# Designing a nanobody against an aminoglycoside phosphotransferase

The target is an aminoglycoside phosphotransferase from an unclassified Richelia.

Target sequence: MPKIEVYERIAKTVLNQYALVDEKIQFLGHSENVTFFVETATEKFLLRIHQPISVSTDKQWQRPDIIESELLWLTALHRHTDIVVQEPVQNQQGKWITQIIENDTLNILYCSLLHWIDGNISETRANIATSLPTRLTNGSIAST

Starting nanobody, numbered sequentially along the chain: EVQLVESGGGLVQAGGSLRLSCVASGITLNGGATAWYRQPPGNERDWVATIFSEGTFYADSVKGRFTVSRDNAKNTLYLQMNSLEPEDTATYYCWDNGSGIWGQGTLVTVSS

Backbone model:
């Protein structure tokens, strides 16, 4: 149906900017982000397309700054604590955020790629991407 | 032939419950993500819930009221819908990511 195929094209285009080989994608859901499971022969990831289901009047340039702050926070948690988080992945340009223009609307979309955490992931953890960063993005980070 | 067949739709009062089923033939649902979508009258098809080997995911509008599940022995996807609201009125479709196949849909009507 119409919307899945659009996001699948966007996801494939975004993933071309990462050093992945023979990746397969599976649509997971759309709430705060459009999310895909991404799998190669050796690795698993979560792709996030930062487009909430609700229309927002916030300027998109503010969202890249908020998204990047979240990704830096995740990286710090991964490197300096025992907290289990989905570690961010840099694209081939060394950036945490990948920018793409959606062909149908010409809107700029921002995307991020995170390592997947194996195991019995609950709906809360999977839908949020991580227990800390998503809550900060939805409430605390947006307020700051 | 690969088919997805939904059933369990009908007319229900607001606050009621329904359980939808999606029976697959020609493919195995347990191998990938499978999902429920719904199309309200005169609107586009919207994502409702996904079940996947690594977890379940729900649209905000149904979270806490709907539960997606899968019975591997019966090759069947389920959607338990509780606390139904008139806004839940739609044709419900199941979708399999691996095959890209949609079912024919089952109509749910929630009266106020």
């Amino acid at each position: 149906m119409p919307k899945i195929e659009v996001y699948e094209r966007i996801a494939k285009t975004v993933l071309n900017q990462y050093a992945l080989v023979d990746e397969k994608i599976q649509f997971l859901g759309h709430s705060e982000n459009v999310t895909f499971f991404v799998e190669t022969a050796t690795e698993k990831f979560l792709l996030r397309i930062h487009q909430p289901i609700s229309v927002s009047t916030d300027k998109q340039w503010q969202r890249p700054d908020i998204i990047e702050s979240e990704l830096l926070w995740l990286t710090a948690l991964h490197r300096h604590t025992d907290i289990v988080v989905q570690e961010p992945v840099q694209n081939q340009q060394g950036k945490w955020i990948t920018q793409i223009i959606e062909n149908d609307t010409l809107n700029i979309l921002y995307c991020s790629l995170l390592h997947w955490i194996d195991g019995n992931i609950s709906e809360t953890r999977a839908n949020i991407a991580t227990s800390l960063p998503t809550r900060l993005t939805n409430g605390s980070i947006a307020s700051t | 032939e690969v088919q997805l067949v939904e059933s369990g739709g009908g007319l229900v009062q607001a606050g009621g419950s329904l359980r939808l089923s999606c029976v697959a033939s020609g493919i195995t649902l347990n191998g990938g993500a499978t999902a429920w979508y719904r199309q309200p009258p005169g609107n586009e098809r919207d994502w409702v819930a996904t079940i996947f080997s690594e977890g379940t995911f729900y649209a905000d509008s149904v979270k806490g009221r709907f539960t997606v599940s899968r019975d591997n022995a019966k090759n069947t996807l389920y959607l338990q819908m509780n606390s139904l609201e008139p806004e839940d009125t739609a044709t419900y479709y199941c979708w399999d990511n691996g095959s890209g196949i949609w079912g024919q849909g089952t109509l749910v009507t929630v009266s106020s």

All structures and outcomes are computed rather than measured, with each effect drawn from comparing predicted interfaces.

## Trial 1: G32A+A33Y

Is the G32A+A33Y variant predicted to bind worse than the starting design? Yes, it is worse, so the start remains the working design. In the binder's CDR1, Gly32 originally grazes target Gln26, while Ala33 rests against it and hydrogen-bonds to it through the backbone. The variant cannot be placed reliably. Added bulk may crowd this spot, but either mutation could be responsible.

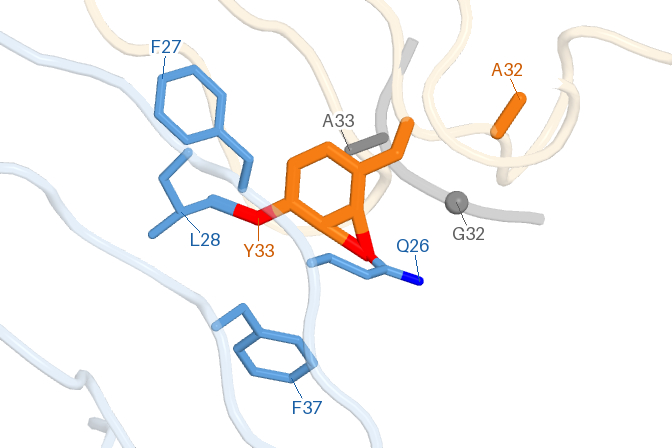
G32A+A33Y near target Gln26, Phe27 and Leu28, with old side chains gray, new ones orange and target residues blue. Dashes in these pictures mark polar contacts in a single prediction; the discussion ignores those that don't recur across predictions.

## Trial 2: N97L

Does N97L sacrifice predicted binding strength? Yes, it does. Asn97, in the binder's CDR3, lies against target Gln26, whereas the leucine variant has no dependable pose. Leucine is similar in size but lacks a polar group, which suggests that this site prefers a side chain able to hydrogen-bond.

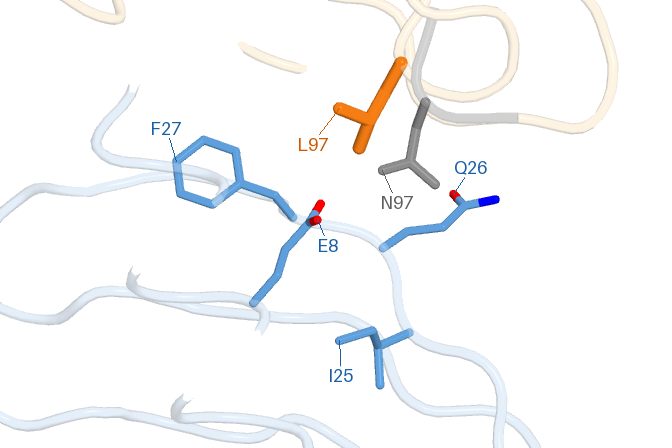
N97L beside target Glu8, Gln26 and Phe27.

## Trial 3: F57E

True or false: the F57E variant is expected to bind less tightly than the working design. True. Phe57, in the binder's CDR2, covers target Leu28, and with glutamate the docking becomes uncertain. A carboxylate is probably a poor substitute for an aromatic ring against this hydrophobic residue.

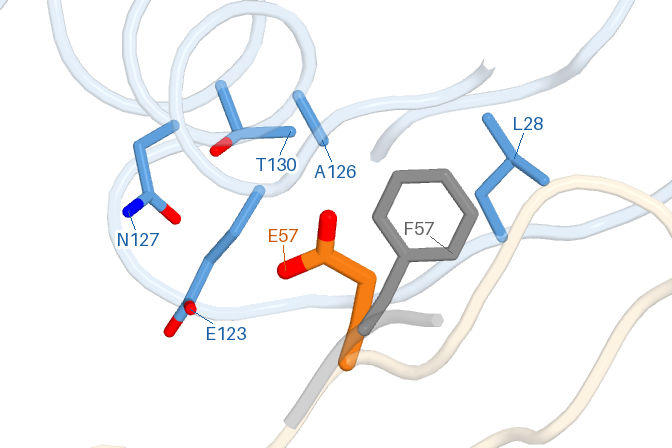
F57E with target Leu28, Glu123 and Ala126.

## Trial 4: A33M

Is the A33M variant a worse binder in the prediction? Yes, it is. The binder's Ala33 brings its backbone within hydrogen-bonding reach of target Gln26, but methionine yields no trustworthy complex. Together with trial 1, this suggests little room for a large side chain here.

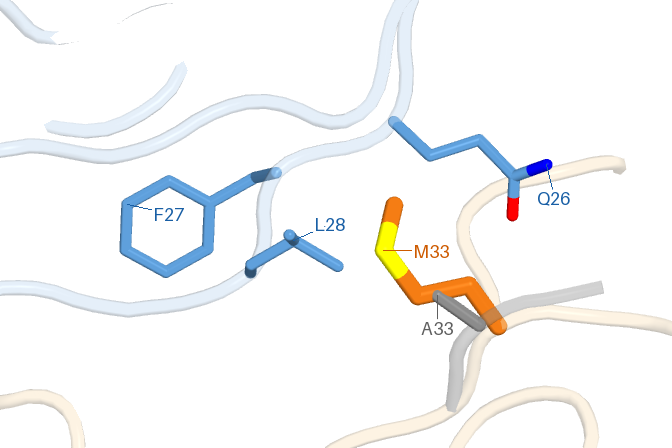
A33M, laid onto the earlier design's pose, near target Gln26, Phe27 and Leu28.

## Trial 5: F52W

Does F52W give up modelled binding strength? Yes, strength is lost. The binder's Phe52, in CDR2, nestles among target Gln26, Leu28, Phe37 and Trp116, a largely hydrophobic patch. Tryptophan is also aromatic, yet the variant finds no clear placement. The larger ring may be awkward in this particular design, though the contacts cannot confirm it.

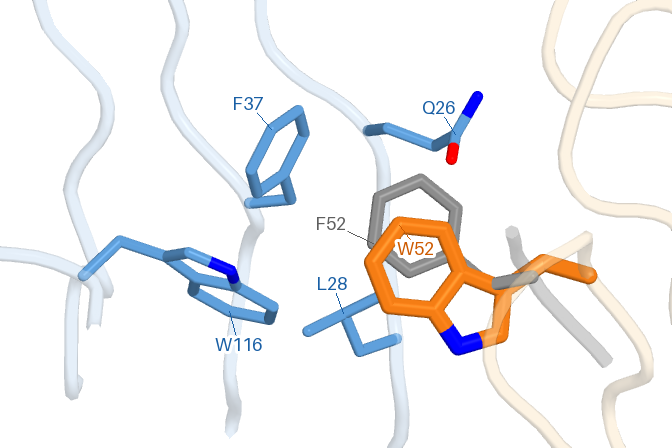
F52W among target Gln26, Leu28, Phe37 and Trp116.

## Trial 6: N97D

True or false: N97D loosens predicted binding. False; the variant is predicted to bind more tightly and becomes the working design. Where the binder's Asn97 only touches target Gln26, Asp97 hydrogen-bonds to it, plausibly because a carboxylate is a good acceptor for the glutamine amide. The pose also moves: binder Trp47 gains a hydrogen bond to the backbone of target Leu28, while binder Ala33 loses its bond to Gln26.

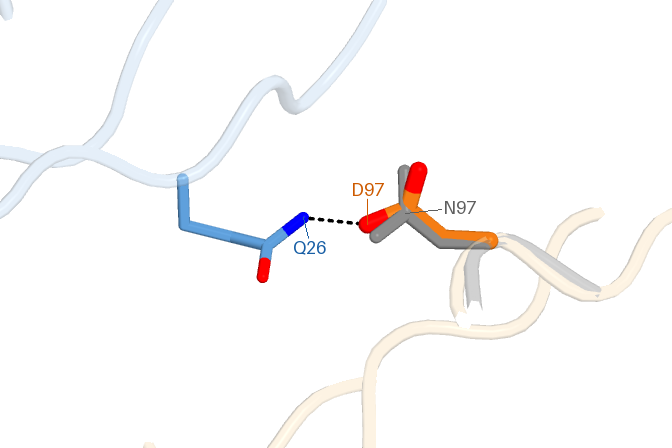
N97D and target Gln26, with the old binder laid onto the new pose.

## Trial 7: G55H

Is the G55H variant computed to bind worse than the working design? Yes, it is worse. Gly55, in the binder's CDR2, has no consistent partner, while histidine reaches target Trp116 and Ile121. However, the binder repositions, regaining the Ala33 hydrogen bond but losing the one from Trp47, among other exchanges. The rearrangement may cost more than the new contacts provide.

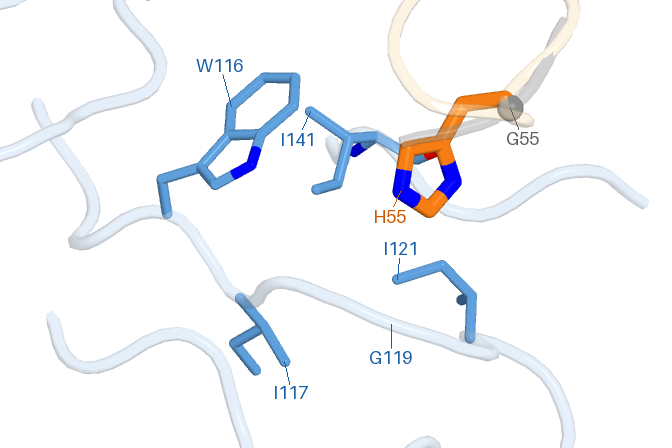
G55H near target Trp116 and Ile121, with the old binder laid onto the new pose.

## Trial 8: A33S

Does A33S sacrifice predicted strength? No, strength improves, and A33S joins N97D in the working design. The binder's Ser33 keeps alanine's contact with target Gln26 and adds a hydrogen bond to the backbone of target Phe27. Serine seems small enough to fit while offering the strand a hydroxyl. An accompanying shift, which brings binder Trp47 against Phe27 and binder Phe52 against Gln26, may also contribute.

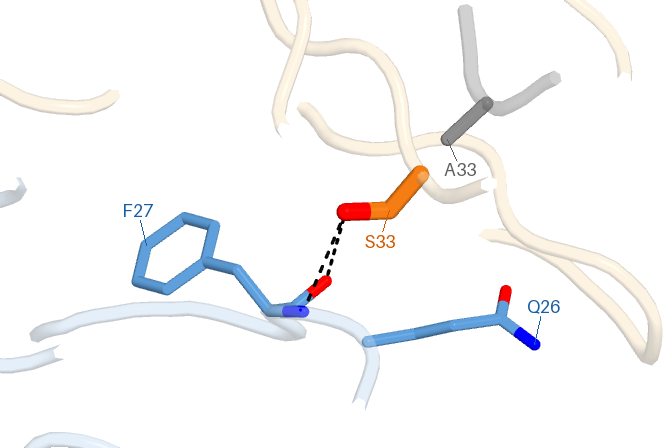
A33S beside target Gln26 and Phe27.

## Trial 9: S53R+D97N

True or false: the S53R+D97N variant is modelled to bind less tightly. False; binding is roughly equal, and the working design stands. In the binder's CDR2, Ser53 hydrogen-bonds to target Gln26. Arg53 instead meets target Phe37 and forms a salt bridge with Glu39, but approaches the positive Lys44. Binder Asn97 keeps aspartate's bond to the target Phe27 backbone and replaces a repulsion from target Glu8 with a hydrogen bond. Gains and losses may cancel.

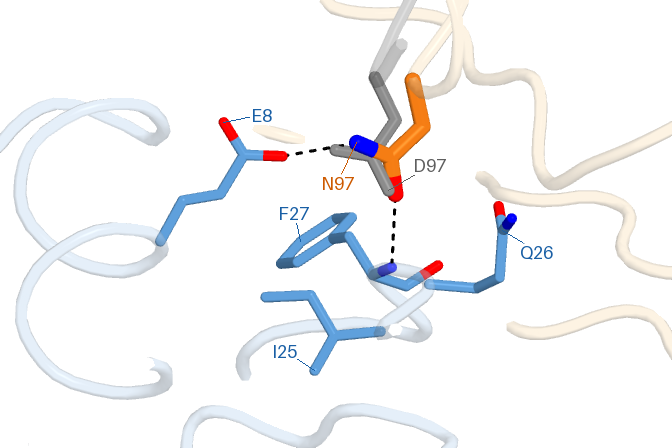
D97N with target Glu8, Gln26 and Phe27.

## Trial 10: S53R

Is S53R alone predicted to make a worse binder? No, it is about equivalent and is not kept. Binder Arg53 again trades serine's bonds to target Gln26 for contact with Phe37 and a salt bridge to Glu39, close to Lys44. Comparison with trial 9 suggests that D97N matters little in this setting.

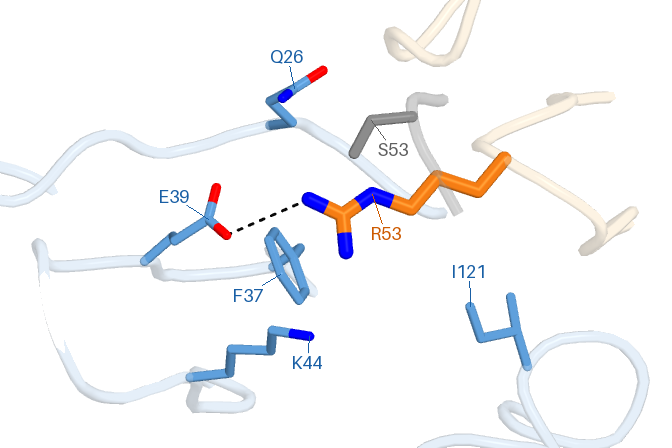
S53R among target Gln26, Phe37, Glu39 and Lys44.

## Trial 11: E54W

Does E54W cost computed binding strength? Yes, a great deal. Glu54, in the binder's CDR2, touches target Phe37 and forms a salt bridge with Lys44, although the target's acidic Glu39 and Asp118 are nearby. With tryptophan, no reliable arrangement emerges. Lost charge, added bulk or both probably outweigh any relief from repulsion.

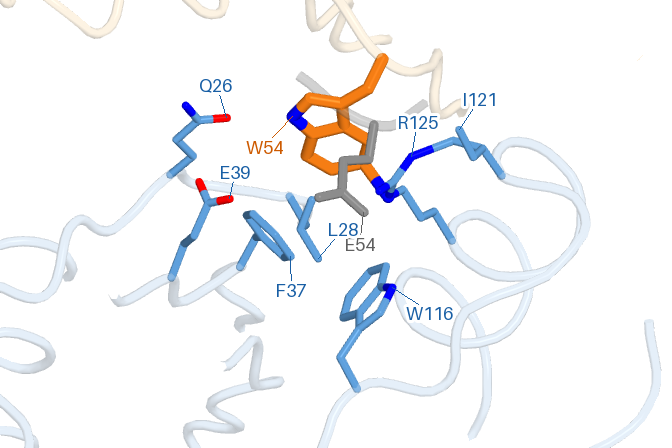
E54W near target Phe37, Glu39 and Trp116.

## Trial 12: T50L

True or false: T50L weakens predicted binding. True, and by a wide margin. The binder's Thr50, in CDR2, sits against target Phe27 and Leu28 and hydrogen-bonds to the Leu28 backbone. The leucine variant cannot be docked with confidence, likely because its side chain is larger and has no hydroxyl for that bond.

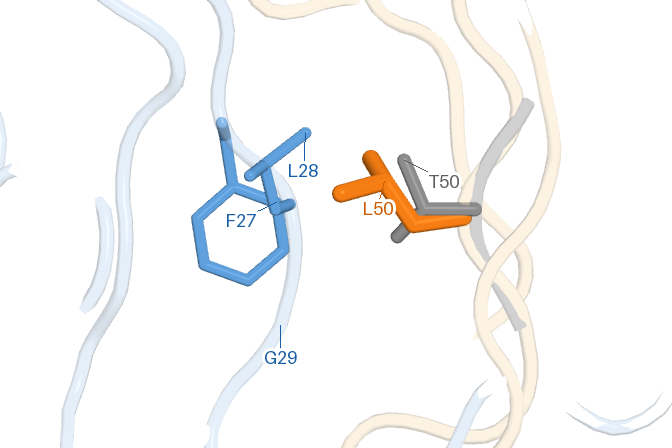
T50L, laid onto the earlier design's pose, beside target Phe27, Leu28 and Gly29.

## Trial 13: W95R+D97N

Is the W95R+D97N variant expected to bind worse? No, it is better and becomes the working design, retaining A33S. Beforehand, Trp95 in the binder's CDR3 contacts target Ile4, Glu8 and Phe27, while binder Asp97 puts a negative charge near Glu8. Arg95 keeps the Ile4 contact and forms a salt bridge with Glu8. Asn97 removes the repulsion and rests against Phe27, without aspartate's hydrogen bond to that backbone.

Better charge matching is a reasonable explanation. Still, W95R is not tested alone, and the pose changes too, drawing binder Phe57 to target Ile121 and parting binder Ser53 from target Gln26, so the credit belongs to the pair.

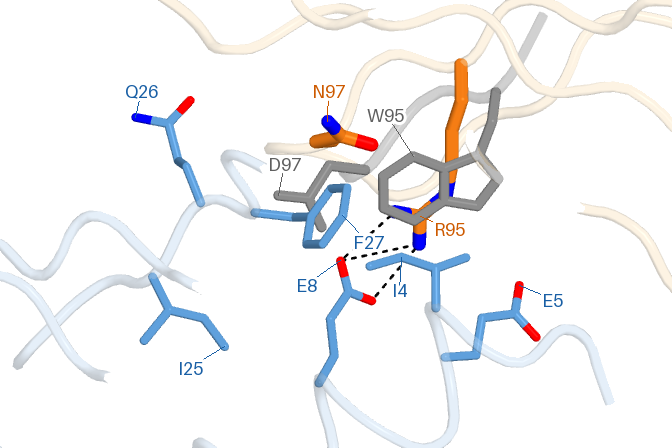
W95R+D97N with target Ile4, Glu8 and Phe27.

## Trial 14: F52W+G98L

Does F52W+G98L sacrifice modelled strength? No, strength is roughly preserved, and the working design is unchanged. Binder Trp52 meets target Leu28, Phe37 and Trp116 as phenylalanine does. In CDR3, Leu98 leans on target Gln26, which glycine only brushes, while binder Glu54 loses its hold on Trp116. Tryptophan is tolerated here, unlike in trial 5, perhaps because of Leu98 or the intervening mutations.

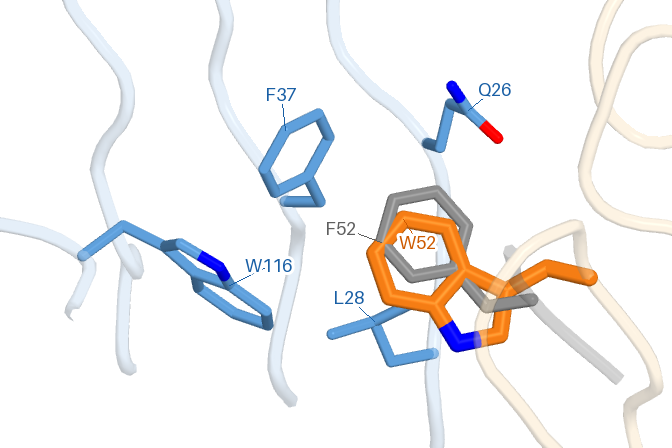
F52W beside target Gln26, Leu28, Phe37 and Trp116.

## Trial 15: S53R

True or false: adding S53R to this working design lowers predicted affinity. False; it stays about level, and the mutation is not carried forward. Binder Ser53 now has no stable partner, whereas arginine reaches target Phe37 and pairs with Glu39. Repulsion from target Lys44, and the lost contact between binder Glu54 and target Trp116, may offset that salt bridge.

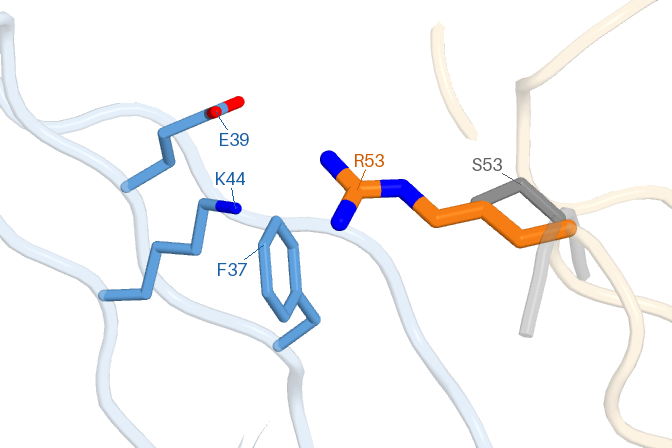
S53R near target Phe37, Glu39 and Lys44.

## Trial 16: T50W+R95N

Is the T50W+R95N variant predicted to bind worse? Yes, far worse. The mutations remove both the binder's Thr50 hydroxyl, bonded to the target Leu28 backbone, and its Arg95 charge, paired with target Glu8. The variant has no convincing pose, and the two effects cannot be separated.

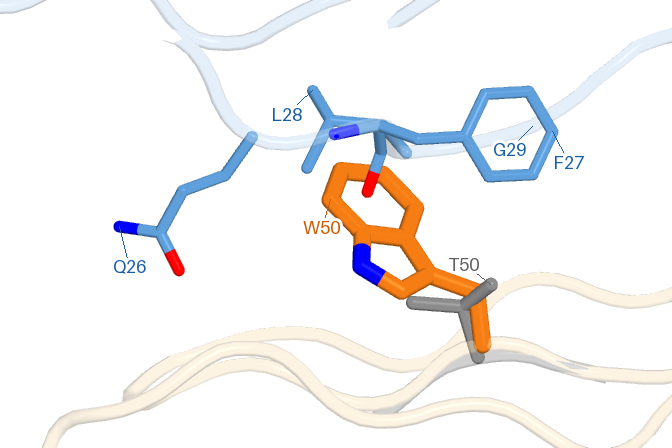
T50W, laid onto the earlier design's pose, near target Phe27, Leu28 and Gly29.

## What the target wants from a binder

The best design is that of trial 13, which has a confidently modelled interface and is predicted to bind far better than the start. Because position 97 returns to asparagine, its net change is A33S+W95R.

Final sequence: EVQLVESGGGLVQAGGSLRLSCVASGITLNGGSTAWYRQPPGNERDWVATIFSEGTFYADSVKGRFTVSRDNAKNTLYLQMNSLEPEDTATYYCRDNGSGIWGQGTLVTVSS

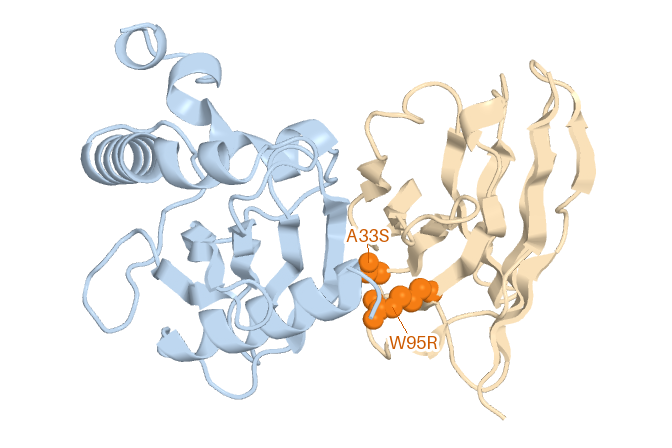
The final complex, with the target pale blue, the binder pale orange and side chains that differ from the start as orange spheres.

The predictions favor small hydroxyl-bearing residues at binder positions 33 and 50, where serine and threonine hydrogen-bond to the backbone of target Phe27 and Leu28. Aromatic binder residues surround them: Trp47 lies along target Phe27, Gly29 and His30, Phe52 covers Leu28, Phe37 and Trp116, and Phe57 spans Leu28 and Ile121.

Near target Ile4 and Glu8, the favored binder pairing is a positive Arg95 with a neutral, polar Asn97. Binder Glu54, which ends up hydrogen-bonded to target Trp116, is also worth keeping.

The predictions discourage bulky residues at binder positions 33, 50 and 54, histidine at 55, glutamate at 57 and leucine at 97. Extra contacts alone are not enough: binder Arg53 repeatedly forms a salt bridge without improving predicted binding.